Biochemist: The target is a formylmethanofuran dehydrogenase subunit E domain-containing protein from the TACK group.

Target sequence: MEPSKEQVERAVSYHGHYGPFLMLGLKAFLYAKSVLGNVTGCELYTVGRKPYLCTIDGVKAISDCKIDIFDGKSLQLVFYNGDQRVKMTLKPEYLSRYLDRPWDELKKLADEVLEKDVSLLFDIIFLPTSMGG

Starting minibinder sequence: GYEDLSNEELLRLIEYYYERADYARYRDSDYYERLRREYERRGDEAFNELARRIRGRSARIYDRMQYYHQYYRSQGEISAEQFVRELRELLAQ

Backbone model:
Amino acid sequence: MEPSKEQVERAVSYHGHYGPFLMLGLKAFLYAKSVLGNVTGCELYTVGRKPYLCTIDGVKAISDCKIDIFDGKSLQLVFYNGDQRVKMTLKPEYLSRYLDRPWDELKKLADEVLEKDVSLLFDIIFLPTSMGG
Amino acid sequence: GYEDLSNEELLRLIEYYYERADYARYRDSDYYERLRREYERRGDEAFNELARRIRGRSARIYDRMQYYHQYYRSQGEISAEQFVRELRELLAQ
């Protein structure tokens, strides 16, 4: 599901700037909501600095989702509604592409995140994995 | 005070305080909210002292410093380390 113009504007207003990690958070949450129906919380496994942490505002700008932050080495969001979970891990090639870029490149990269299908950006795993054959 | 510190010492304080403010920003407690505000204030004071020193030397560098600072403080997607590295590069010109 692509974010609406209003949702993007809310995220930018909430955060204070437009950037790829903000958009990654927004898109990941909207996908999770579409597959879980409701998202009560998110476990975020990431590095405790910007730009990784900017992802949080993308989720919080349009939701009351509880967010718990844990140490990690990448960008992994585990959204949940009760026992239903969807784990979204930013693919290494996109992490490398968006991390620590010169500030004058960030608008273009945020536009790229908005344009790409979320399944191209993230490895997505549904939990529990007891899917019938 | 900050007026007694070298430019490099100020840069290290800016990085130190802004890293901690960024970390505290997403903690869910009144304690961390107060720490975030205090660390931002201290980082801003160290930055303002550095900018004050440059203002009399180069209006161009001063204006670029202020632009980078505004970008960082508006939650631009750069780390405190990257922000300080950019400042250090500006000051070397």

Structural biologist: Every structure and binding outcome here is predicted rather than measured.

Biochemist: The first round brings p.Gln75Glu, at a binder loop residue that rests against target His15 and hydrogen-bonds to it through the backbone. Does that improve, impair or maintain predicted binding?

Structural biologist: It likely impairs it, so the starting sequence remains our working design. The variant has no reliable docking position. Glutamate is about the size of glutamine, which suggests the negative charge is unwelcome here.

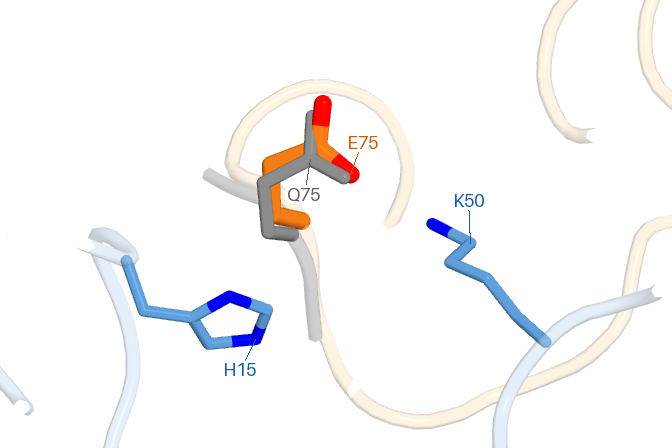
p.Gln75Glu near target His15 and Lys50, with the old side chain gray, the new one orange and target residues blue. Throughout, dashed lines are the polar contacts of just the one model drawn; the description keeps to bonds found in a majority of the models.

Biochemist: Tyr71, in the binder's third helix, lies against target His17 and Trp103. Is p.Tyr71Phe expected to bind worse?

Structural biologist: No, it is predicted to bind better and becomes the working design. Phe71 keeps both contacts and adds target Leu106, while binder Tyr23 now meets target Gly48. Removing the hydroxyl probably suits this largely nonpolar patch.

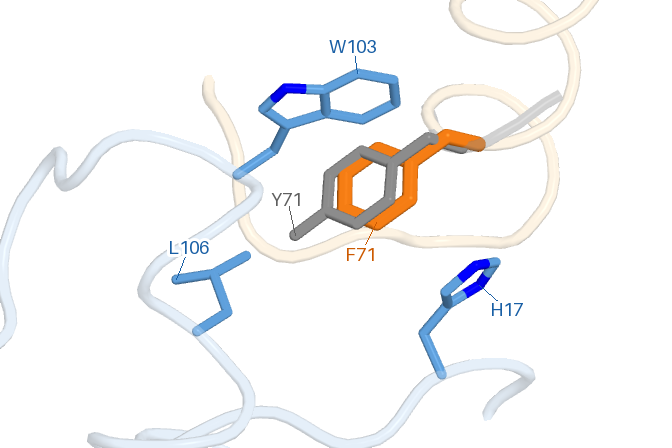
p.Tyr71Phe with target His17, Trp103 and Leu106.

Biochemist: Binder loop residue Glu77 nestles among target Gly19, Pro20, Phe21, Pro51 and Cys54, hydrogen-bonding to the backbone of Phe21 and Leu22. With p.Glu77His and p.Phe71Met together, would modelled binding suffer?

Structural biologist: Yes, severely, in the prediction, and no trustworthy complex emerges. Glutamate's carboxylate may be capping exposed backbone NH groups, which histidine would do poorly. But methionine also removes the ring facing target Trp103, so either could be responsible.

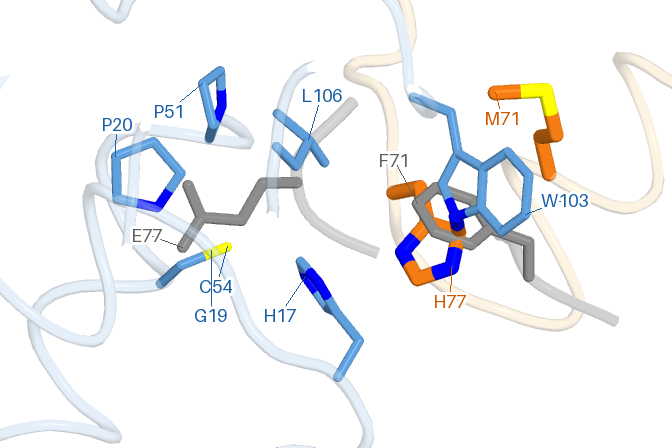
p.Glu77His and p.Phe71Met with target His17, Pro20, Pro51, Cys54 and Trp103.

Biochemist: Tyr26, in the binder's first helix, covers target Leu53, Ile56 and Asp57 and hydrogen-bonds to that aspartate. Tyr68, in the third helix, leans on target Trp103. Is p.Tyr26Val with p.Tyr68Arg predicted to bind more weakly or more strongly?

Structural biologist: More weakly, most likely, with the binder's placement uncertain. Valine is short and lacks the hydroxyl, and arginine may be a poorer partner for the tryptophan. Their effects can't be separated.

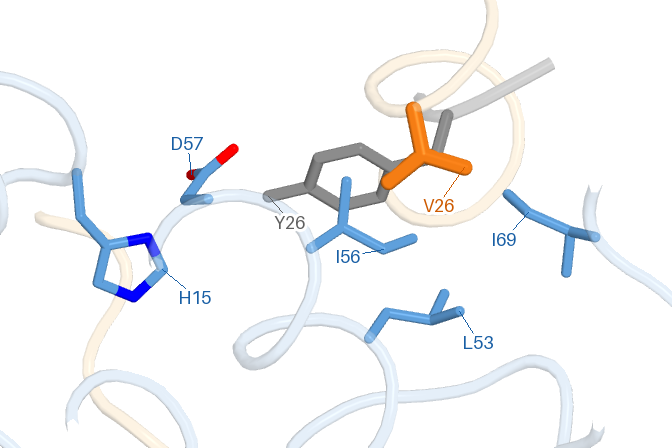
p.Tyr26Val with target Leu53, Ile56 and Asp57.

Biochemist: Now p.Tyr26Asn changes that same tyrosine, and p.Ser74Ala a third-helix residue that only grazes target His15, Gly16 and His17. Is that bad news for computed binding?

Structural biologist: Yes, predicted binding falls sharply, and the model finds no convincing fit. Asparagine can hydrogen-bond but probably can't cover the target's leucine and isoleucine as a ring does. The serine mutation may contribute too.

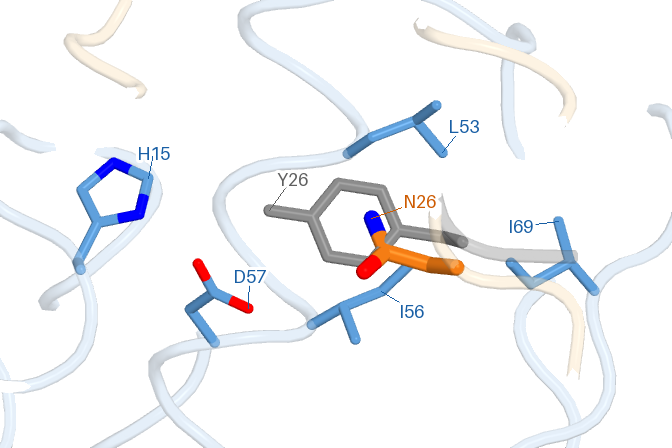
p.Tyr26Asn with target Leu53, Ile56 and Asp57.

Biochemist: p.Gln75Gly removes the side chain beside target His15, and p.Ile78Trp enlarges a loop residue that just brushes target Lys50, Arg101, Trp103 and Leu106. How does this compare with the working design?

Structural biologist: It is predicted to bind far better, and both mutations carry forward. Trp78 lies against target Trp103 and hydrogen-bonds to the backbone of Arg101. Gly75 keeps its backbone bond to His15, though binder Tyr72 stops packing against target Lys50. The indole plausibly fills underused space and glycine may ease the loop's turn, but neither is tested alone.

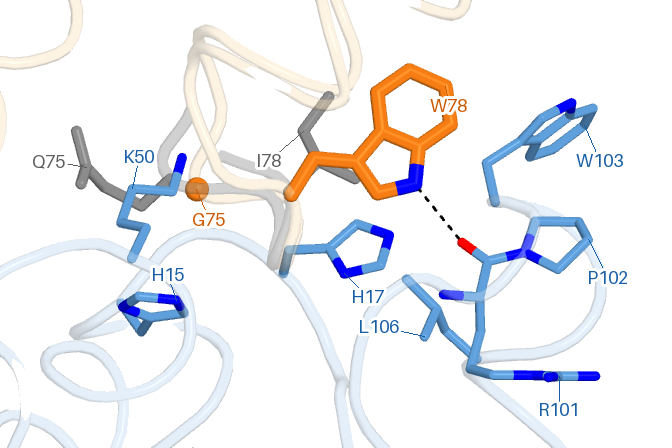
p.Gln75Gly and p.Ile78Trp with target His15, Arg101 and Trp103.

Biochemist: Binder Asp22, in the first helix, touches target Lys50. Gln82, in the fourth, touches target Asp100 and hydrogen-bonds to the backbone of Arg101. What is your estimate for p.Asp22Val with p.Gln82Lys?

Structural biologist: Predicted binding improves, and the pair joins the working design. Val22 contacts target Arg49, Lys50 and Leu53, while Lys82 stays against Asp100 without the Arg101 bond. Binder Tyr72 regains its Lys50 packing, Trp78 reaches Asp100, and Ser79 adds a backbone bond to Asp100. Valine may suit the leucine and the nonpolar stems of its basic neighbors, and lysine the nearby negative charge, so I can't divide the credit.

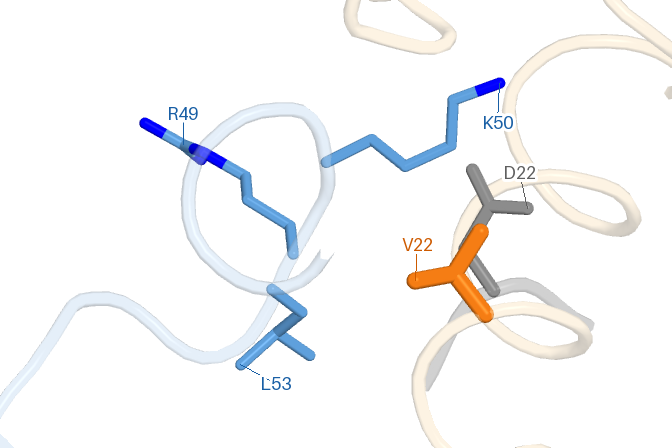
p.Asp22Val with target Arg49, Lys50 and Leu53.

Biochemist: Binder Phe71 sits on target His17, Trp103 and Leu106, and Tyr72 holds target Lys50 by packing and a backbone hydrogen bond. Is p.Phe71Tyr with p.Tyr72Gln expected to bind worse?

Structural biologist: Yes, far worse, by prediction. Tyr71 keeps the same partners, but Gln72 retains only the backbone bond, and binder Trp78 loses target Asp100. Uncovering the lysine's stem and adding a hydroxyl could each be costly.

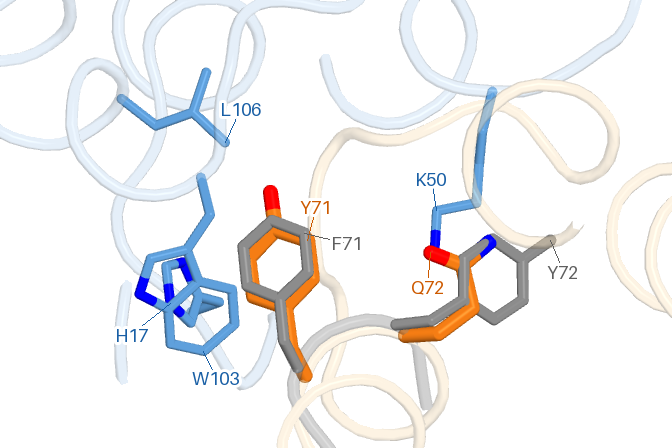
p.Phe71Tyr and p.Tyr72Gln with target His17, Lys50, Trp103 and Leu106.

Biochemist: Binder Val22 sits against target Arg49, Lys50 and Leu53, while loop residue Ser79 bonds to target Asp100 through both side chain and backbone. Would p.Val22Met with p.Ser79Gly hurt predicted binding?

Structural biologist: Yes, the computed loss is large. Met22 misses Arg49, and Gly79 gives up Asp100, only skimming Lys50. Binder Glu19 loses its salt bridge to Arg49, though Tyr26 gains target Ile69. Both the compact valine and the serine's bonds may help seat the binder.

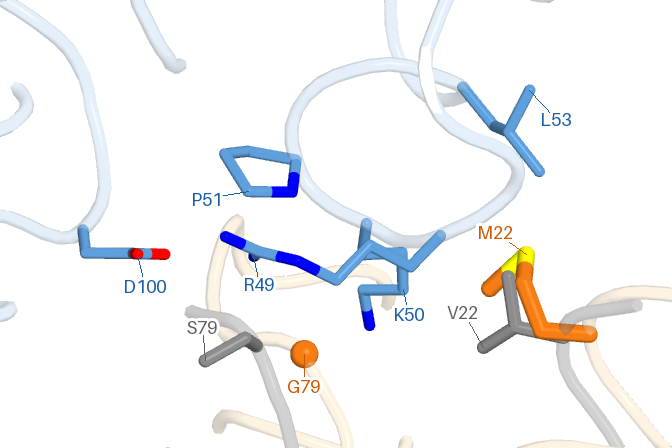
p.Val22Met and p.Ser79Gly with target Arg49, Lys50, Leu53 and Asp100.

Biochemist: Take p.Phe71Tyr alone, on the target's His17, Trp103 and Leu106 patch. Is it predicted to be weaker or stronger than the working design?

Structural biologist: Much weaker, most likely. Tyr71 loses Leu106, and binder Trp78 loses target Asp100. Since tyrosine does reach Leu106 in the earlier double mutant, that contact is unlikely to be the whole explanation. The hydroxyl may be awkward to bury, or may nudge the loop.

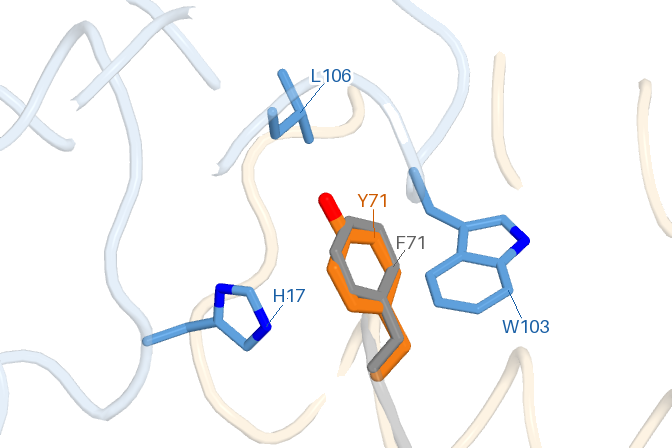
p.Phe71Tyr with target His17, Trp103 and Leu106.

Biochemist: And p.Tyr72Ala, which removes the ring lying along target Lys50. Good news or bad?

Structural biologist: Bad: predicted binding drops steeply. The backbone bond survives, but the packing goes, as does binder Glu19's salt bridge to target Arg49. As with glutamine here, the backbone bond appears insufficient without a ring against the lysine.

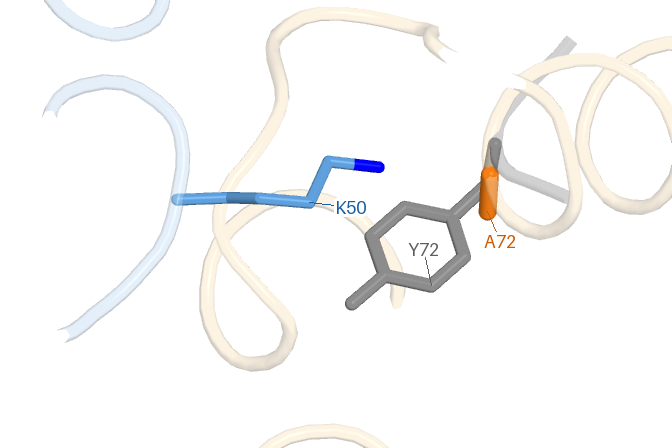
p.Tyr72Ala with target Lys50.

Biochemist: Binder Gly75 bonds to target His15, and Glu77 to the backbone of target Phe21 and Leu22. How does the binder fare following p.Gly75Leu and p.Glu77Phe?

Structural biologist: Far worse than the working design in the prediction, with no dependable binding mode. Phenylalanine's ring can't replace the carboxylate's hydrogen bonds, and leucine may constrain the loop.

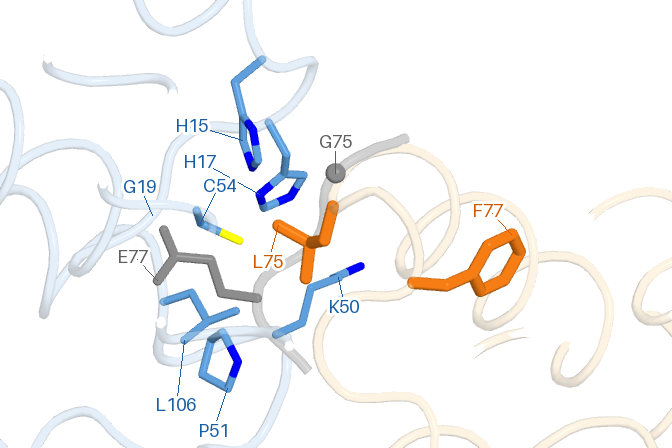
p.Gly75Leu and p.Glu77Phe overlaid on the earlier design's pose, with target His15, Gly19, Pro51 and Cys54.

Biochemist: p.Ser79Arg replaces the serine bonded to target Asp100. Does modelled binding improve, decline or hold?

Structural biologist: It likely declines greatly, and the binder can't be placed with confidence. Arginine might seem a natural partner for aspartate, but the site probably needs a short hydrogen-bond donor, and target Arg49 and Lys50 may repel another positive charge.

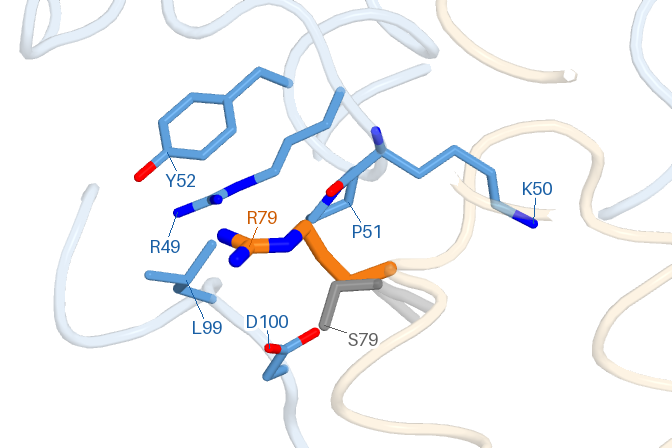
p.Ser79Arg overlaid on the earlier design's pose, with target Arg49, Lys50 and Asp100.

Biochemist: p.Tyr68Val alters a ring touching target Trp103, and p.Glu77Ile the glutamate tucked between target Pro20 and Pro51. Is this variant predicted to bind worse?

Structural biologist: Yes, it is expected to bind much worse, and its docking is unresolved. Isoleucine would presumably leave the target's backbone donors unsatisfied, while valine offers the tryptophan less surface.

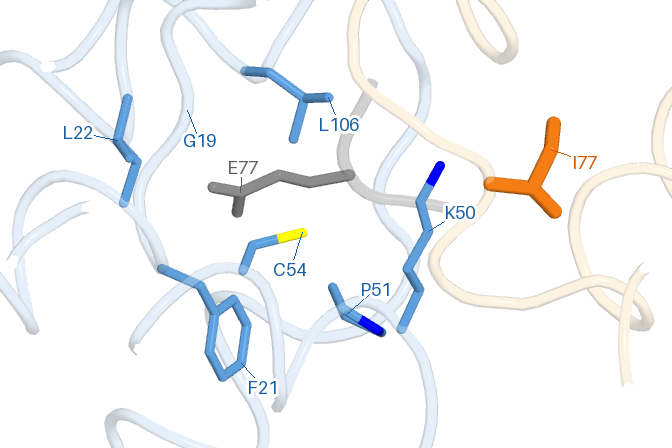
p.Glu77Ile overlaid on the earlier design's pose, with target Phe21, Leu22, Pro51 and Cys54.

Biochemist: Phe71 faces target His17, Trp103 and Leu106, and Tyr72 faces target Lys50. If p.Phe71Trp and p.Tyr72Arg are made, does computed binding suffer?

Structural biologist: Yes, heavily, according to the model, which offers no credible arrangement. Tryptophan may be too bulky where even a hydroxyl is disfavored, and arginine puts positive charge beside the lysine.

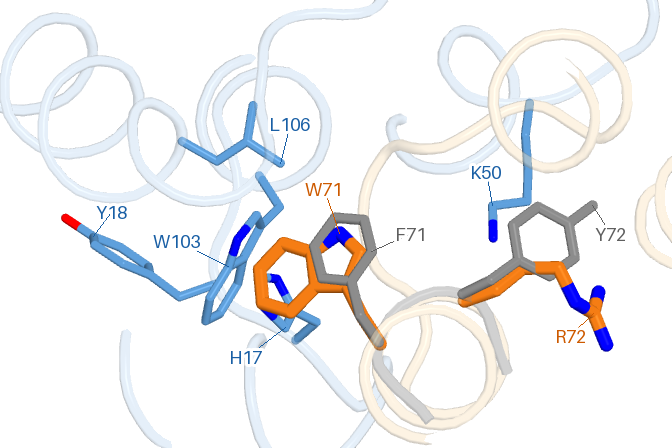
p.Phe71Trp and p.Tyr72Arg overlaid on the earlier design's pose, with target His17, Lys50, Trp103 and Leu106.

Biochemist: p.Tyr26Leu replaces the tyrosine spanning target Leu53, Ile56 and Asp57. Is it expected to bind more strongly or more weakly?

Structural biologist: Much more weakly, most likely. Leu26 keeps Leu53 and picks up target Ile69, but loses Ile56 and Asp57, including the hydrogen bond. Together with the valine and asparagine variants, this suggests the site wants both a broad ring and a polar tip.

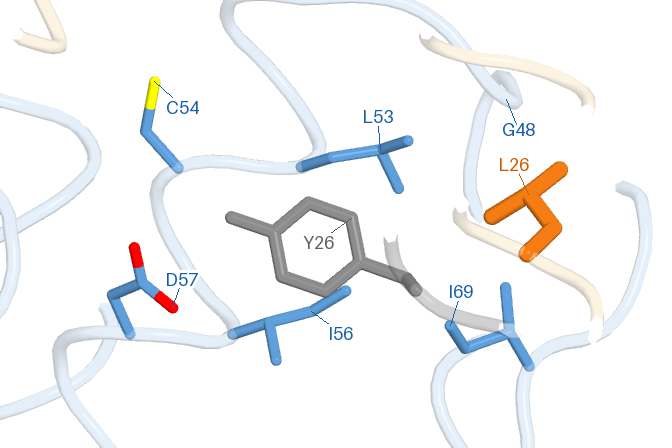
p.Tyr26Leu with target Leu53, Ile56, Asp57 and Ile69.

Biochemist: p.Glu77Trp and p.Ser79Lys change the loop residues bonded to the target's Phe21 and Leu22 backbone and to its Asp100, respectively. Is that bad news?

Structural biologist: Yes, very bad for predicted binding, and no clear pose results. Both larger side chains could crowd the interface while disrupting those bonds, and lysine may share arginine's difficulty at position 79.

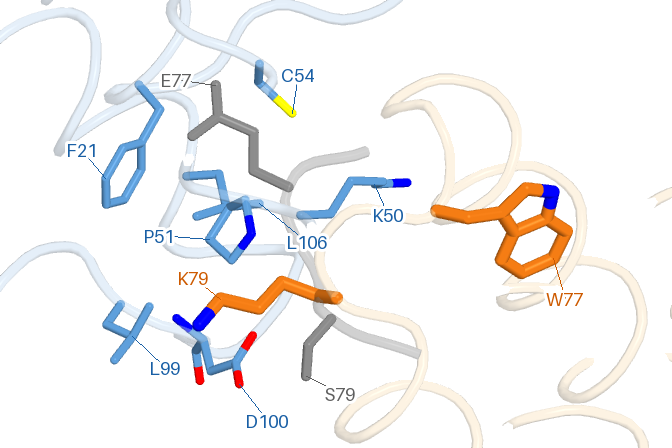
p.Glu77Trp and p.Ser79Lys overlaid on the earlier design's pose, with target Phe21, Lys50, Pro51 and Asp100.

Biochemist: p.Tyr68Arg replaces the ring beside target Trp103, and p.Glu77Gly removes the side chain reaching target Phe21 and Leu22. How does that compare with the working design?

Structural biologist: Its predicted binding is far worse, again without a reliable placement. Glycine adds no bulk, so crowding alone is unlikely to explain the position 77 results. The missing carboxylate is the common thread, although every such variant carries another mutation.

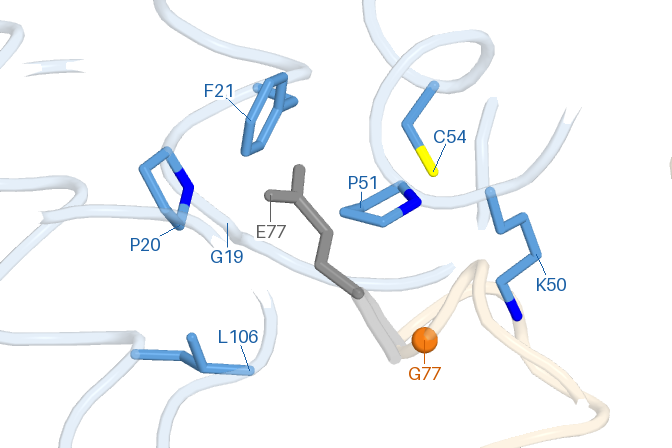
p.Glu77Gly overlaid on the earlier design's pose, with target Gly19, Pro20, Phe21, Pro51 and Cys54.

Biochemist: Which design comes out best overall?

Structural biologist: The working design from round seven, carrying p.Asp22Val, p.Tyr71Phe, p.Gln75Gly, p.Ile78Trp and p.Gln82Lys. It is predicted to bind far better than the start, with a confidently modelled interface.

Its sequence is: GYEDLSNEELLRLIEYYYERAVYARYRDSDYYERLRREYERRGDEAFNELARRIRGRSARIYDRMQYYHQFYRSGGEWSAEKFVRELRELLAQ

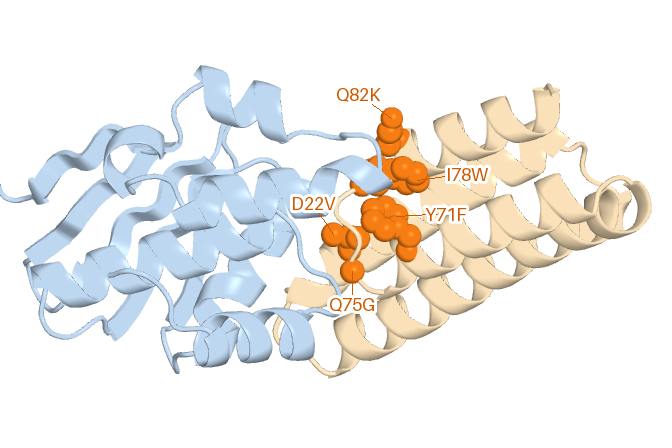
The final complex, with the target pale blue, the binder pale orange and side chains that differ from the start as orange spheres.

Biochemist: So what does this target want from a binder?

Structural biologist: The predictions favor aromatic rings at several binder positions: Phe71 on target His17, Trp103 and Leu106, Tyr72 along Lys50, and Tyr26 across Leu53 and Ile56 with its bond to Asp57. Single mutations support all of those. Tyr68 and Trp78 also flank target Trp103, though their evidence comes from paired changes.

In the binder's loop, they favor glycine at 75, glutamate at 77 for the target's Phe21 and Leu22 backbone, and a small serine at 79 for Asp100. Around the edges, binder Val22 meets target Leu53 and Lys82 meets Asp100, while binder Glu19 and Arg25 form salt bridges with target Arg49 and Asp57.

They argue against a hydroxyl at 71, negative charge at 75, long basic side chains at 79 and losing the rings at 26 or 72. Less conclusively, they also disfavor replacing Glu77.